# Tuning a Minibinder Against a Microbacterium Thioredoxin Family Protein

The target is a thioredoxin family protein from Microbacterium. Its binding site is a short strand and the surrounding loops, which a 78-residue minibinder covers.

Target sequence: MKIQVVHIDECPNWETTGDRVQAVLGRLGLPDVPVEFVLVETLVDAAAVGFAGSPTVLVDGEDVVPSAGQTTNIACRVYATETGLAGLPSESQIEAGIRARLS

Starting binder: SGPTYRIYALSEDYRVISPEEDGKNKLLLTFKDLKTKEIYKAPIKLSEEIIDKPKIVKAKRKDGKEASFKFKVEDLSN

Modelled complex:
Amino acid sequence: MKIQVVHIDECPNWETTGDRVQAVLGRLGLPDVPVEFVLVETLVDAAAVGFAGSPTVLVDGEDVVPSAGQTTNIACRVYATETGLAGLPSESQIEAGIRARLS
Amino acid sequence: SGPTYRIYALSEDYRVISPEEDGKNKLLLTFKDLKTKEIYKAPIKLSEEIIDKPKIVKAKRKDGKEASFKFKVEDLSN
């Protein structure tokens, strides 16, 4: 299992997203799962990875919050979380995506 | 769980960077001019009228200078 946090340079949320992923992994007893930060600077970068807007969290290439597909646009993303609209996924959303890949 | 959206600029001269929640169904968008590095903010209301359609908004710098930015909100749940 490999987790990727895919983000643009200007994104203020990429570090916090990584922190949430690490916290979820710790709670699941998966501390050795590698977490990679993937920077998207160009349309070519976006096309090379399953980018759906910054930040995107991928578990073995699959988005933790399923969407209508990837984009080559340099975009930001809005998540509908249990506490409202946010610029990054909640820990519950990340956990659900990780658990979906454990079975 | 609920719907997700994608927001991007319809220009190579600037980018939309991380939106902030600004109330129920409202977002505060931040635009960065890539040439001047100036930061502008504008509130928007998410509604069916703006989703999947080009929109132009006037945004403000901290000092009150205004500029217009063209962007699009895509609904990713459909």
């Amino acid at each position: 299992m490999k987790i990727q946090v895919v983000h643009i340079d200007e994104c203020p949320n990429w570090e916090t997203t990584g922190d949430r992923v690490q916290a979820v992994l710790g709670r699941l007893g998966l501390p050795d799962v590698p977490v990679e930060f993937v920077l998207v600077e160009t349309l070519v970068d976006a096309a090379a990875v399953g980018f759906a807007g910054s930040p995107t969290v991928l578990v073995d290439g699959e988005d933790v919050v399923p969407s209508a597909g990837q984009t080559t646009n340099i975009a930001c993303r809005v998540y509908a979380t249990e506490t409202g609209l946010a610029g990054l996924p909640s820990e519950s959303q990340i956990e659900a995506g990780i658990r979906a890949r454990l079975s | 769980s609920g719907p997700t959206y994608r927001i991007y600029a319809l220009s190579e001269d600037y980018r939309v960077i991380s939106p902030e929640e600004d109330g129920k169904n409202k977002l505060l968008l931040t635009f960065k001019d890539l040439k001047t590095k100036e930061i502008y903010k504008a509130p928007i209301k998410l509604s069916e009228e703006i989703i999947d359609k080009p929109k132009i908004v006037k945004a403000k710098r901290k000092d009150g200078k205004e500029a217009s930015f063209k962007f699009k909100v895509e609904d990713l749940s459909n």

The binder's first strand pairs with target strand C76–Y79 through backbone hydrogen bonds. Other parts of the binder reach the target loops around E10, S67 and L85.

All structures here are computer models, and the effects on binding are predicted from them rather than measured. Each round mutates the parent sequence, the best design so far, and is judged against it.

## Round 1: R6→F, I7→V and L27→I

In the binder's first strand, R6 hydrogen-bonds to the backbone of target G69 and touches T71 and A75, while I7 pairs with target C76 and touches V78. Binder L27, in the third strand, rests on target V78 and L85.

The variant's predicted grip on the target neither tightens nor loosens, so the parent sequence stays. F6 trades the hydrogen bond and A75 contact for target G53, V7 loses target V78, and I27 adds target A86. These changes may cancel.

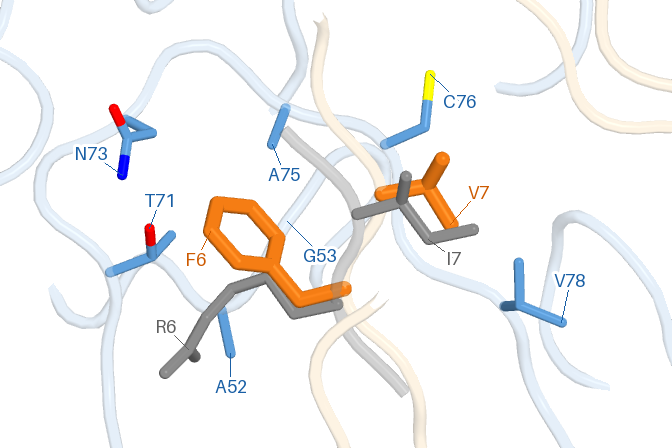
R6→F and I7→V near target T71, C76 and V78, with old side chains gray, new ones orange and target residues blue. Dashes in these pictures mark polar contacts in a single prediction; only those that persist from model to model count as bonds in the text.

## Round 2: G2→Y, I7→W and E21→W

Binder loop residues G2 and E21 graze target A80 and T83–L85, respectively. I7 sits within the strand pairing, against target V78.

Introduce these mutations and what you get is a predicted decline in binding, so they are dropped. The variant cannot be placed reliably on the target, leaving no contacts to explain the result.

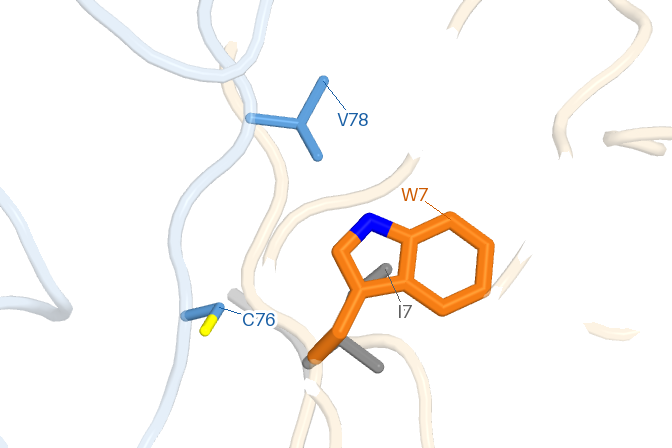
I7→W beside target C76 and V78.

## Round 3: R15→Y

R15, in the binder's second strand, forms a salt bridge with target E10, hydrogen-bonds to the E41 backbone and touches I74.

Taken on its own, R15→Y appears binding-neutral in the model, and arginine stays. Tyrosine lies against target I8 and I74, so nonpolar packing may compensate for the lost polar bonds.

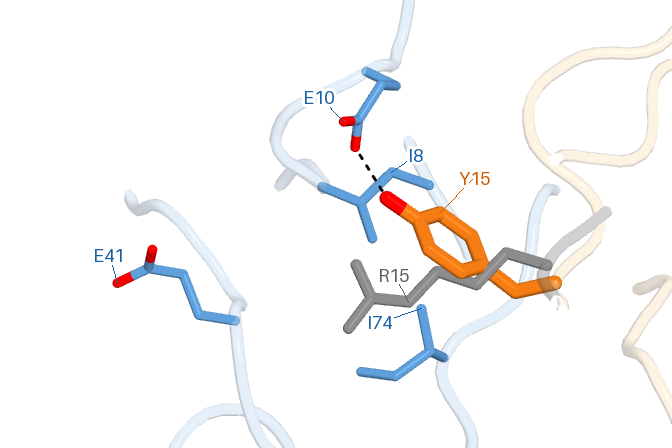
R15→Y among target I8, E10, E41 and I74.

## Round 4: Y5→F

Y5, in the binder's first strand, pairs its backbone with target V78 and also packs against it.

For the Y5→F variant, the computed affinity holds steady, and the parent sequence is unchanged. Phenylalanine keeps both contacts, suggesting that the tyrosine hydroxyl contributes little.

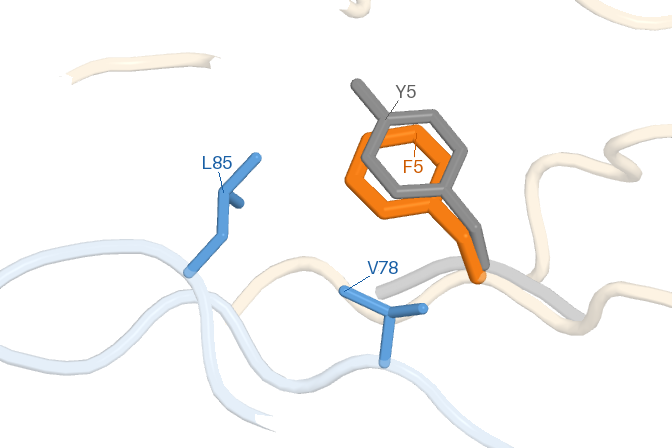
Y5→F beside target V78 and L85.

## Round 5: L76→I

L76, in the binder's C-terminal tail, lies against target S67 and R77 and shares a backbone hydrogen bond with A68.

The modelled grip of the L76→I variant tightens greatly, and it becomes the parent sequence. Isoleucine keeps the same partners. Elsewhere, binder T4 gains hydrogen bonds to target R77 and the V78 backbone, and binder N78 meets target P66. The altered branching may help tail and strand settle together, though the local contacts do not explain so large a gain.

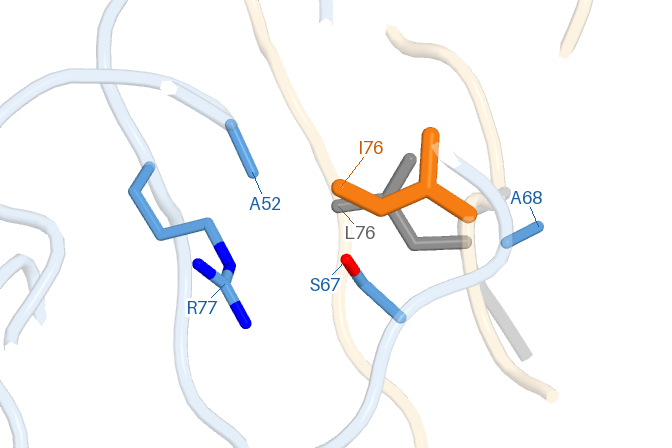
L76→I near target S67, A68 and R77.

## Round 6: N78→S

The binder's last residue, N78, touches target P66 and S67 and hydrogen-bonds to the S67 backbone.

Introduce N78→S and what you get is no shift in predicted binding, so asparagine remains. Serine keeps only the S67 packing, while binder E21 gains a hydrogen bond to target T83. Contacts at the chain's end probably count for little.

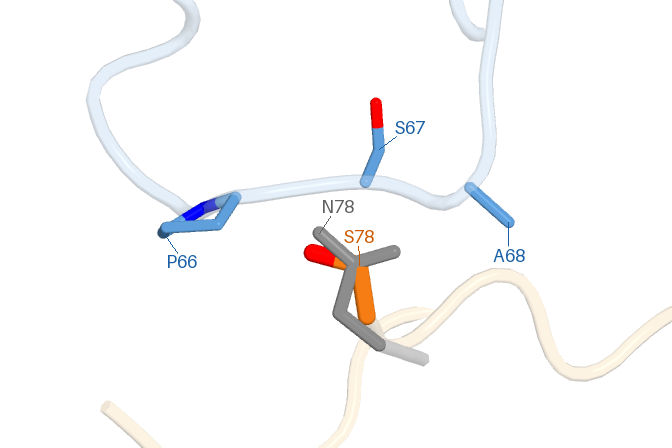
N78→S beside target P66, S67 and A68.

## Round 7: S18→L and G23→F

Both positions lie in the loop after the binder's second strand. S18 touches target P12, and G23 has no lasting partner.

Taken together, the mutations are predicted to disfavor binding and are discarded. L18 moves onto target C76 and V78, and F23 reaches target V78 and L85–G87. Binder P19 loses target C76 and V78, and binder L27 loses V78 too. The larger side chains may displace better packing than they supply.

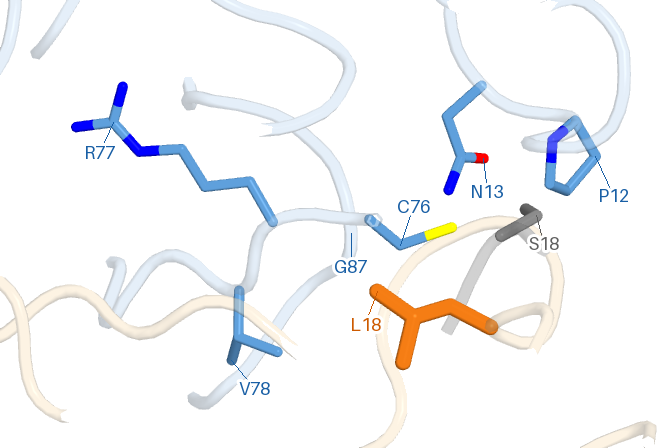
S18→L near target P12, C76 and V78.

## Round 8: I17→K, P19→Y and L27→M

Binder I17, in the second strand, touches target E10. Loop residue P19 covers target C76 and V78, and L27 meets target V78 and L85.

For this variant, the predicted affinity declines sharply, and the parent sequence stands. K17 forms a salt bridge with target E10, but Y19 leaves target C76 while reaching A86 and G87, and M27 only skims its partners. Disturbed nonpolar packing plausibly outweighs the new charge pair, although no single mutation can be blamed.

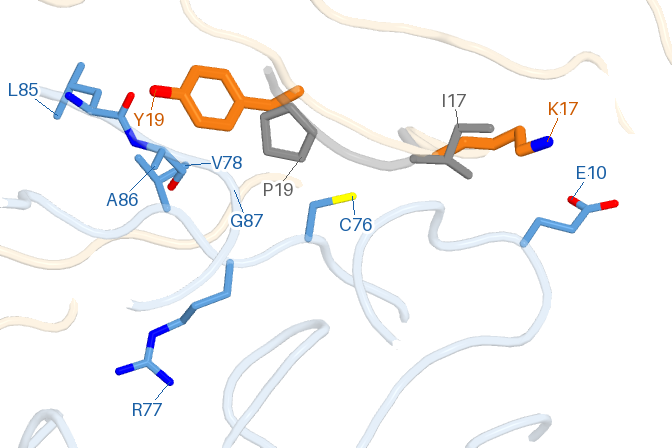
P19→Y and I17→K near target E10, V78, A86 and G87.

## Round 9: I17→L

Here binder I17, which rests against target E10, changes alone.

The variant's expected grip neither tightens nor loosens, so isoleucine stays. Leucine only brushes target E10 and its neighbors, while binder S18 gains a hydrogen bond to the backbone of target S54. Close packing at position 17 seems dispensable.

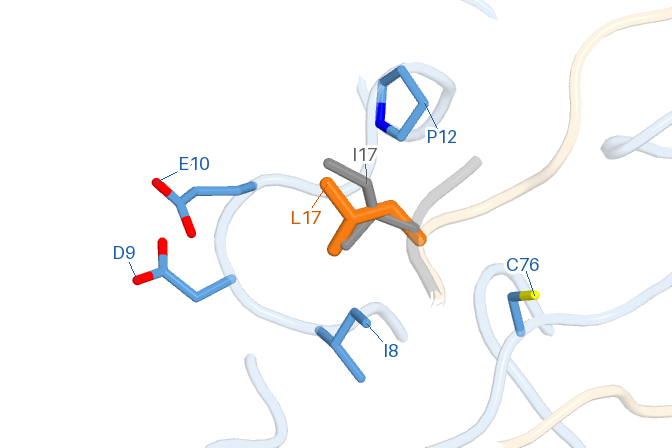
I17→L among target I8, D9, E10 and P12.

## Round 10: E21→M

In the current parent sequence, binder loop residue E21 leans on target L85.

Introduce E21→M and what you get is a decline in computed binding, so glutamate is retained. Methionine touches target G84, L85 and A86. This wider contact does not account for the decline.

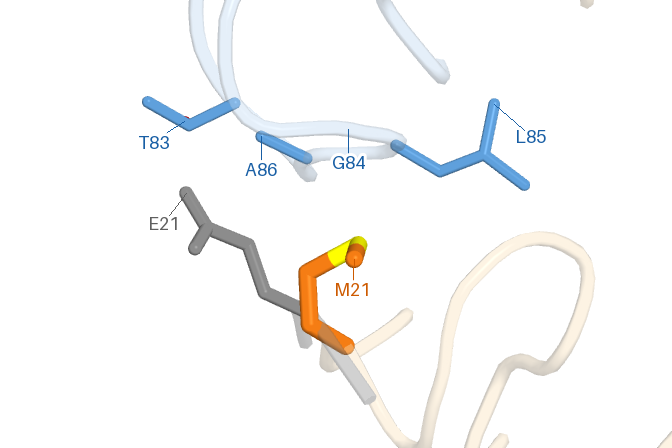
E21→M beside target T83, G84, L85 and A86.

## Round 11: S18→G

Binder S18 sits against target P12, at the start of a binder loop.

Taken on its own, S18→G appears to favor binding in the model, and it joins the parent sequence. Glycine itself makes little contact. However, the backbone of binder P19 now hydrogen-bonds to target N13, binder K24 pairs with the backbone of target L85, and binder L27 reaches target A86. Glycine's small size and backbone freedom probably let the loop fit more closely.

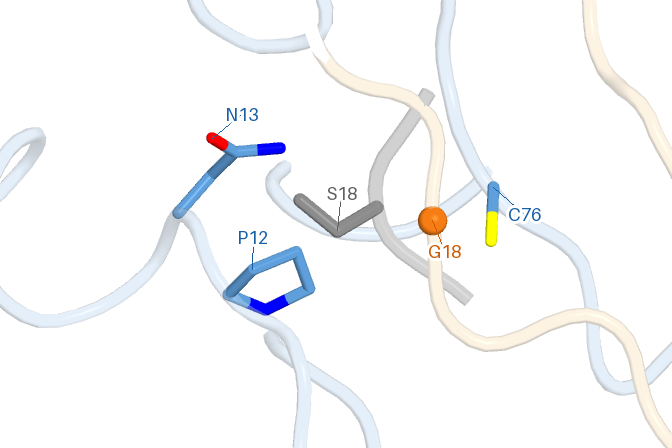
S18→G near target P12, N13 and C76.

## Round 12: R6→I and I76→Q

Binder R6 now touches target T71 and A75, while I76 packs against target S67 and R77.

For this variant, the modelled affinity declines, and neither mutation is kept. I6 retains arginine's partners, but Q76 holds only the backbone bond to target A68, and the bond between binder K24 and target L85 disappears. Lost tail packing may contribute, though the two mutations cannot be separated.

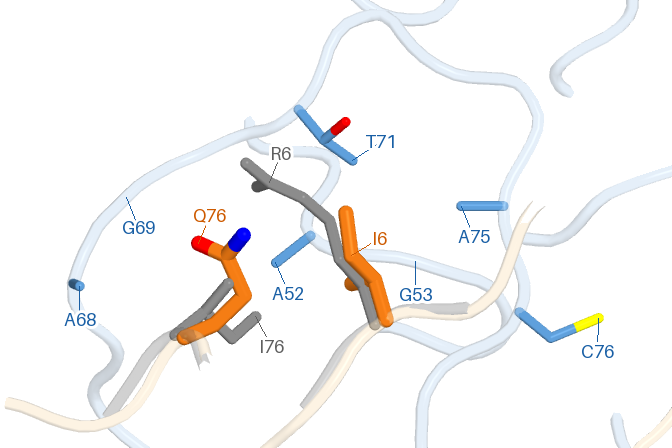
R6→I and I76→Q near target A68, T71 and A75.

## Round 13: N78→V

Binder N78 touches target P66 and S67 and hydrogen-bonds to the backbones of S67 and A68.

The predicted grip of the N78→V variant is about the same, and it is set aside. Valine lies along target P66–A68 without those hydrogen bonds, again suggesting a tolerant terminal position.

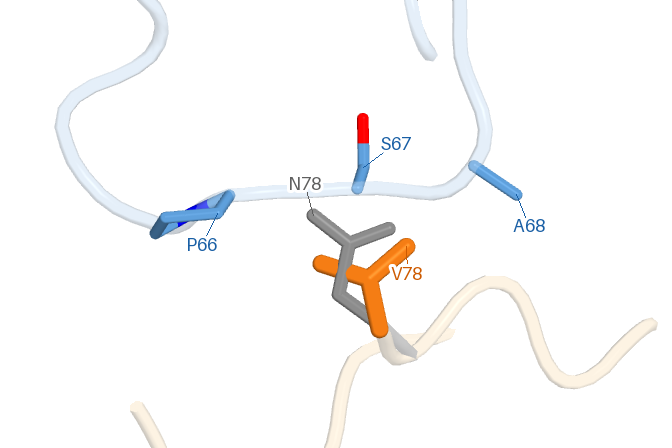
N78→V beside target P66, S67 and A68.

## Round 14: P3→L, Y5→F and I76→K

Binder P3, just before the first strand, packs and pairs with target A80. Y5 does likewise with target V78, and I76 touches target S67 and R77.

Introduce all three and what you get is no shift in expected binding, leaving the parent sequence in place. Their backbone bonds survive, although L3 and K76 lose their packing. New contacts, including binder I7 with target C76 and binder I17 with target E10, may compensate. Losing the packing at position 76 is therefore not always costly.

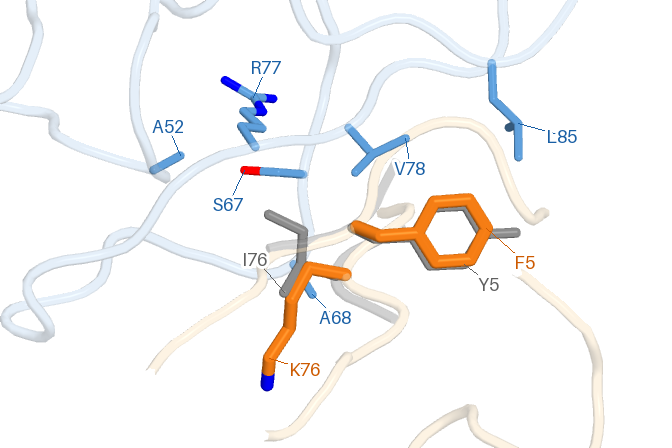
Y5→F and I76→K near target S67, A68, R77 and V78.

## Round 15: P3→G and L27→P

Binder P3 rests on target A80, and L27 spans target V78, L85 and A86.

Taken as a pair, these mutations are computed to disfavor binding and are dropped. G3 keeps only its backbone bond, P27 has no stable target contact, and binder Y8 and V16 lose packing too. Proline lacks a backbone NH and may distort the third strand, though glycine could also loosen the N-terminus.

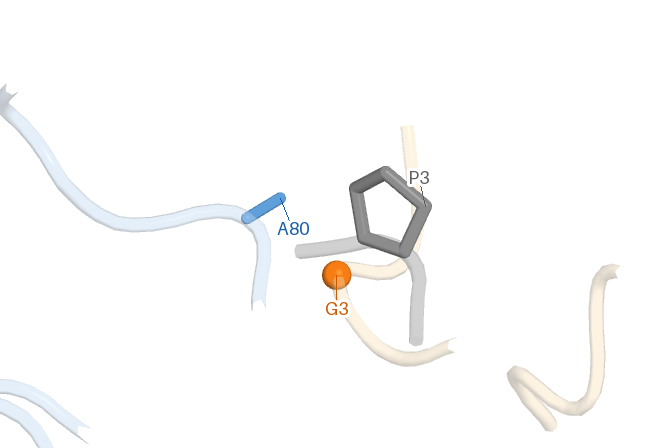
P3→G beside target A80.

## Round 16: R6→N and I7→V

Binder R6 lies against target T71 and A75. I7 pairs with target C76 and touches V78.

For this variant, the predicted affinity improves, and both mutations enter the parent sequence. N6 hydrogen-bonds to target T71 and the A52 backbone, while V7 shifts its packing from target V78 to C76. A short amide may suit these nearby polar groups. I7→V also appears in the neutral round 1 variant, which hints at a role for N6 without isolating it.

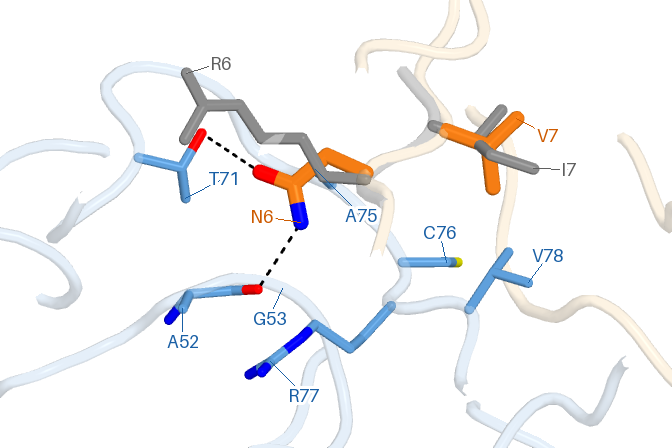
R6→N and I7→V among target A52, T71, C76 and V78.

## Round 17: G2→L, Y5→W and N25→G

In the binder's loops, G2 has no consistent partner and N25 just grazes target L85. Y5 pairs and packs with target V78.

The variant's computed grip tightens, and it becomes the parent sequence. L2 meets target A80, W5 keeps its backbone bond while spanning target V78, A80 and L85, and G25 makes no lasting contact. The broad indole ring plausibly covers this nonpolar patch better, but the gain belongs to the mutations jointly.

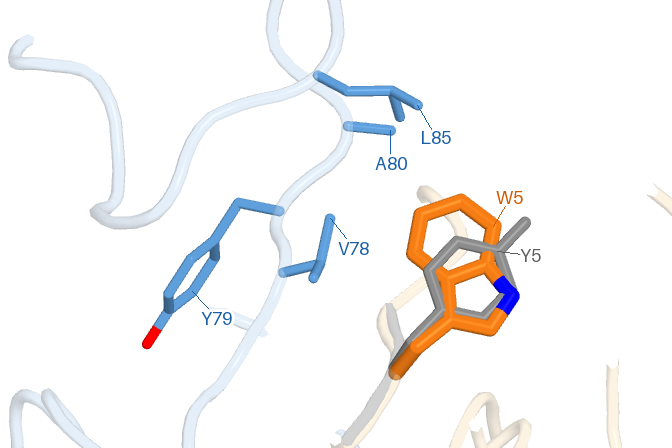
Y5→W near target V78, A80 and L85.

## What the target wants from a binder

The best design comes from round 17 and carries G2→L, Y5→W, R6→N, I7→V, S18→G, N25→G and L76→I. It is predicted to bind far better than the starting binder, with a confidently modelled interface.

Final binder: SLPTWNVYALSEDYRVIGPEEDGKGKLLLTFKDLKTKEIYKAPIKLSEEIIDKPKIVKAKRKDGKEASFKFKVEDISN

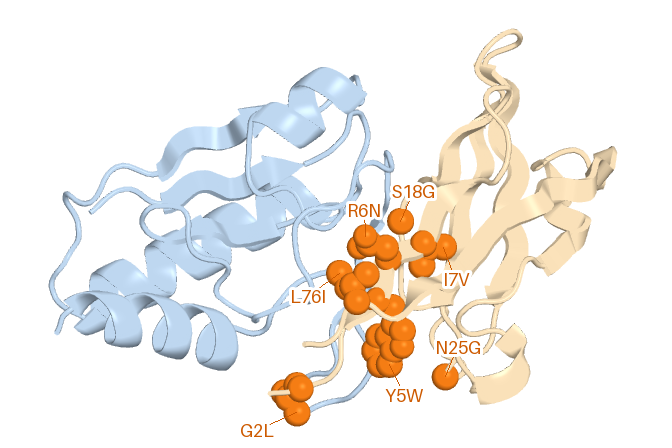
The final complex, with the target pale blue, the binder pale orange and side chains that differ from the start as orange spheres.

The predictions favor backbone pairing of binder positions 3, 5 and 7 with target A80, V78 and C76. Around it, they favor nonpolar cover for target V78, A80 and L85, supplied by binder L2, W5, P19 and L27, and a short hydrogen-bonding side chain at position 6, facing target A52 and T71. These preferences rest mostly on combined mutations.

The clearest individual predictions favor isoleucine over leucine at binder position 76 and glycine over serine at 18. Positions 15, 17 and 78 tolerate the single substitutions tried.

The models argue against methionine at binder position 21 and, less separably, against bulky residues at 7, 18, 19 and 23 or methionine or proline at 27. Extra contacts alone do not ensure a predicted gain, particularly when they displace existing packing around target C76 and V78.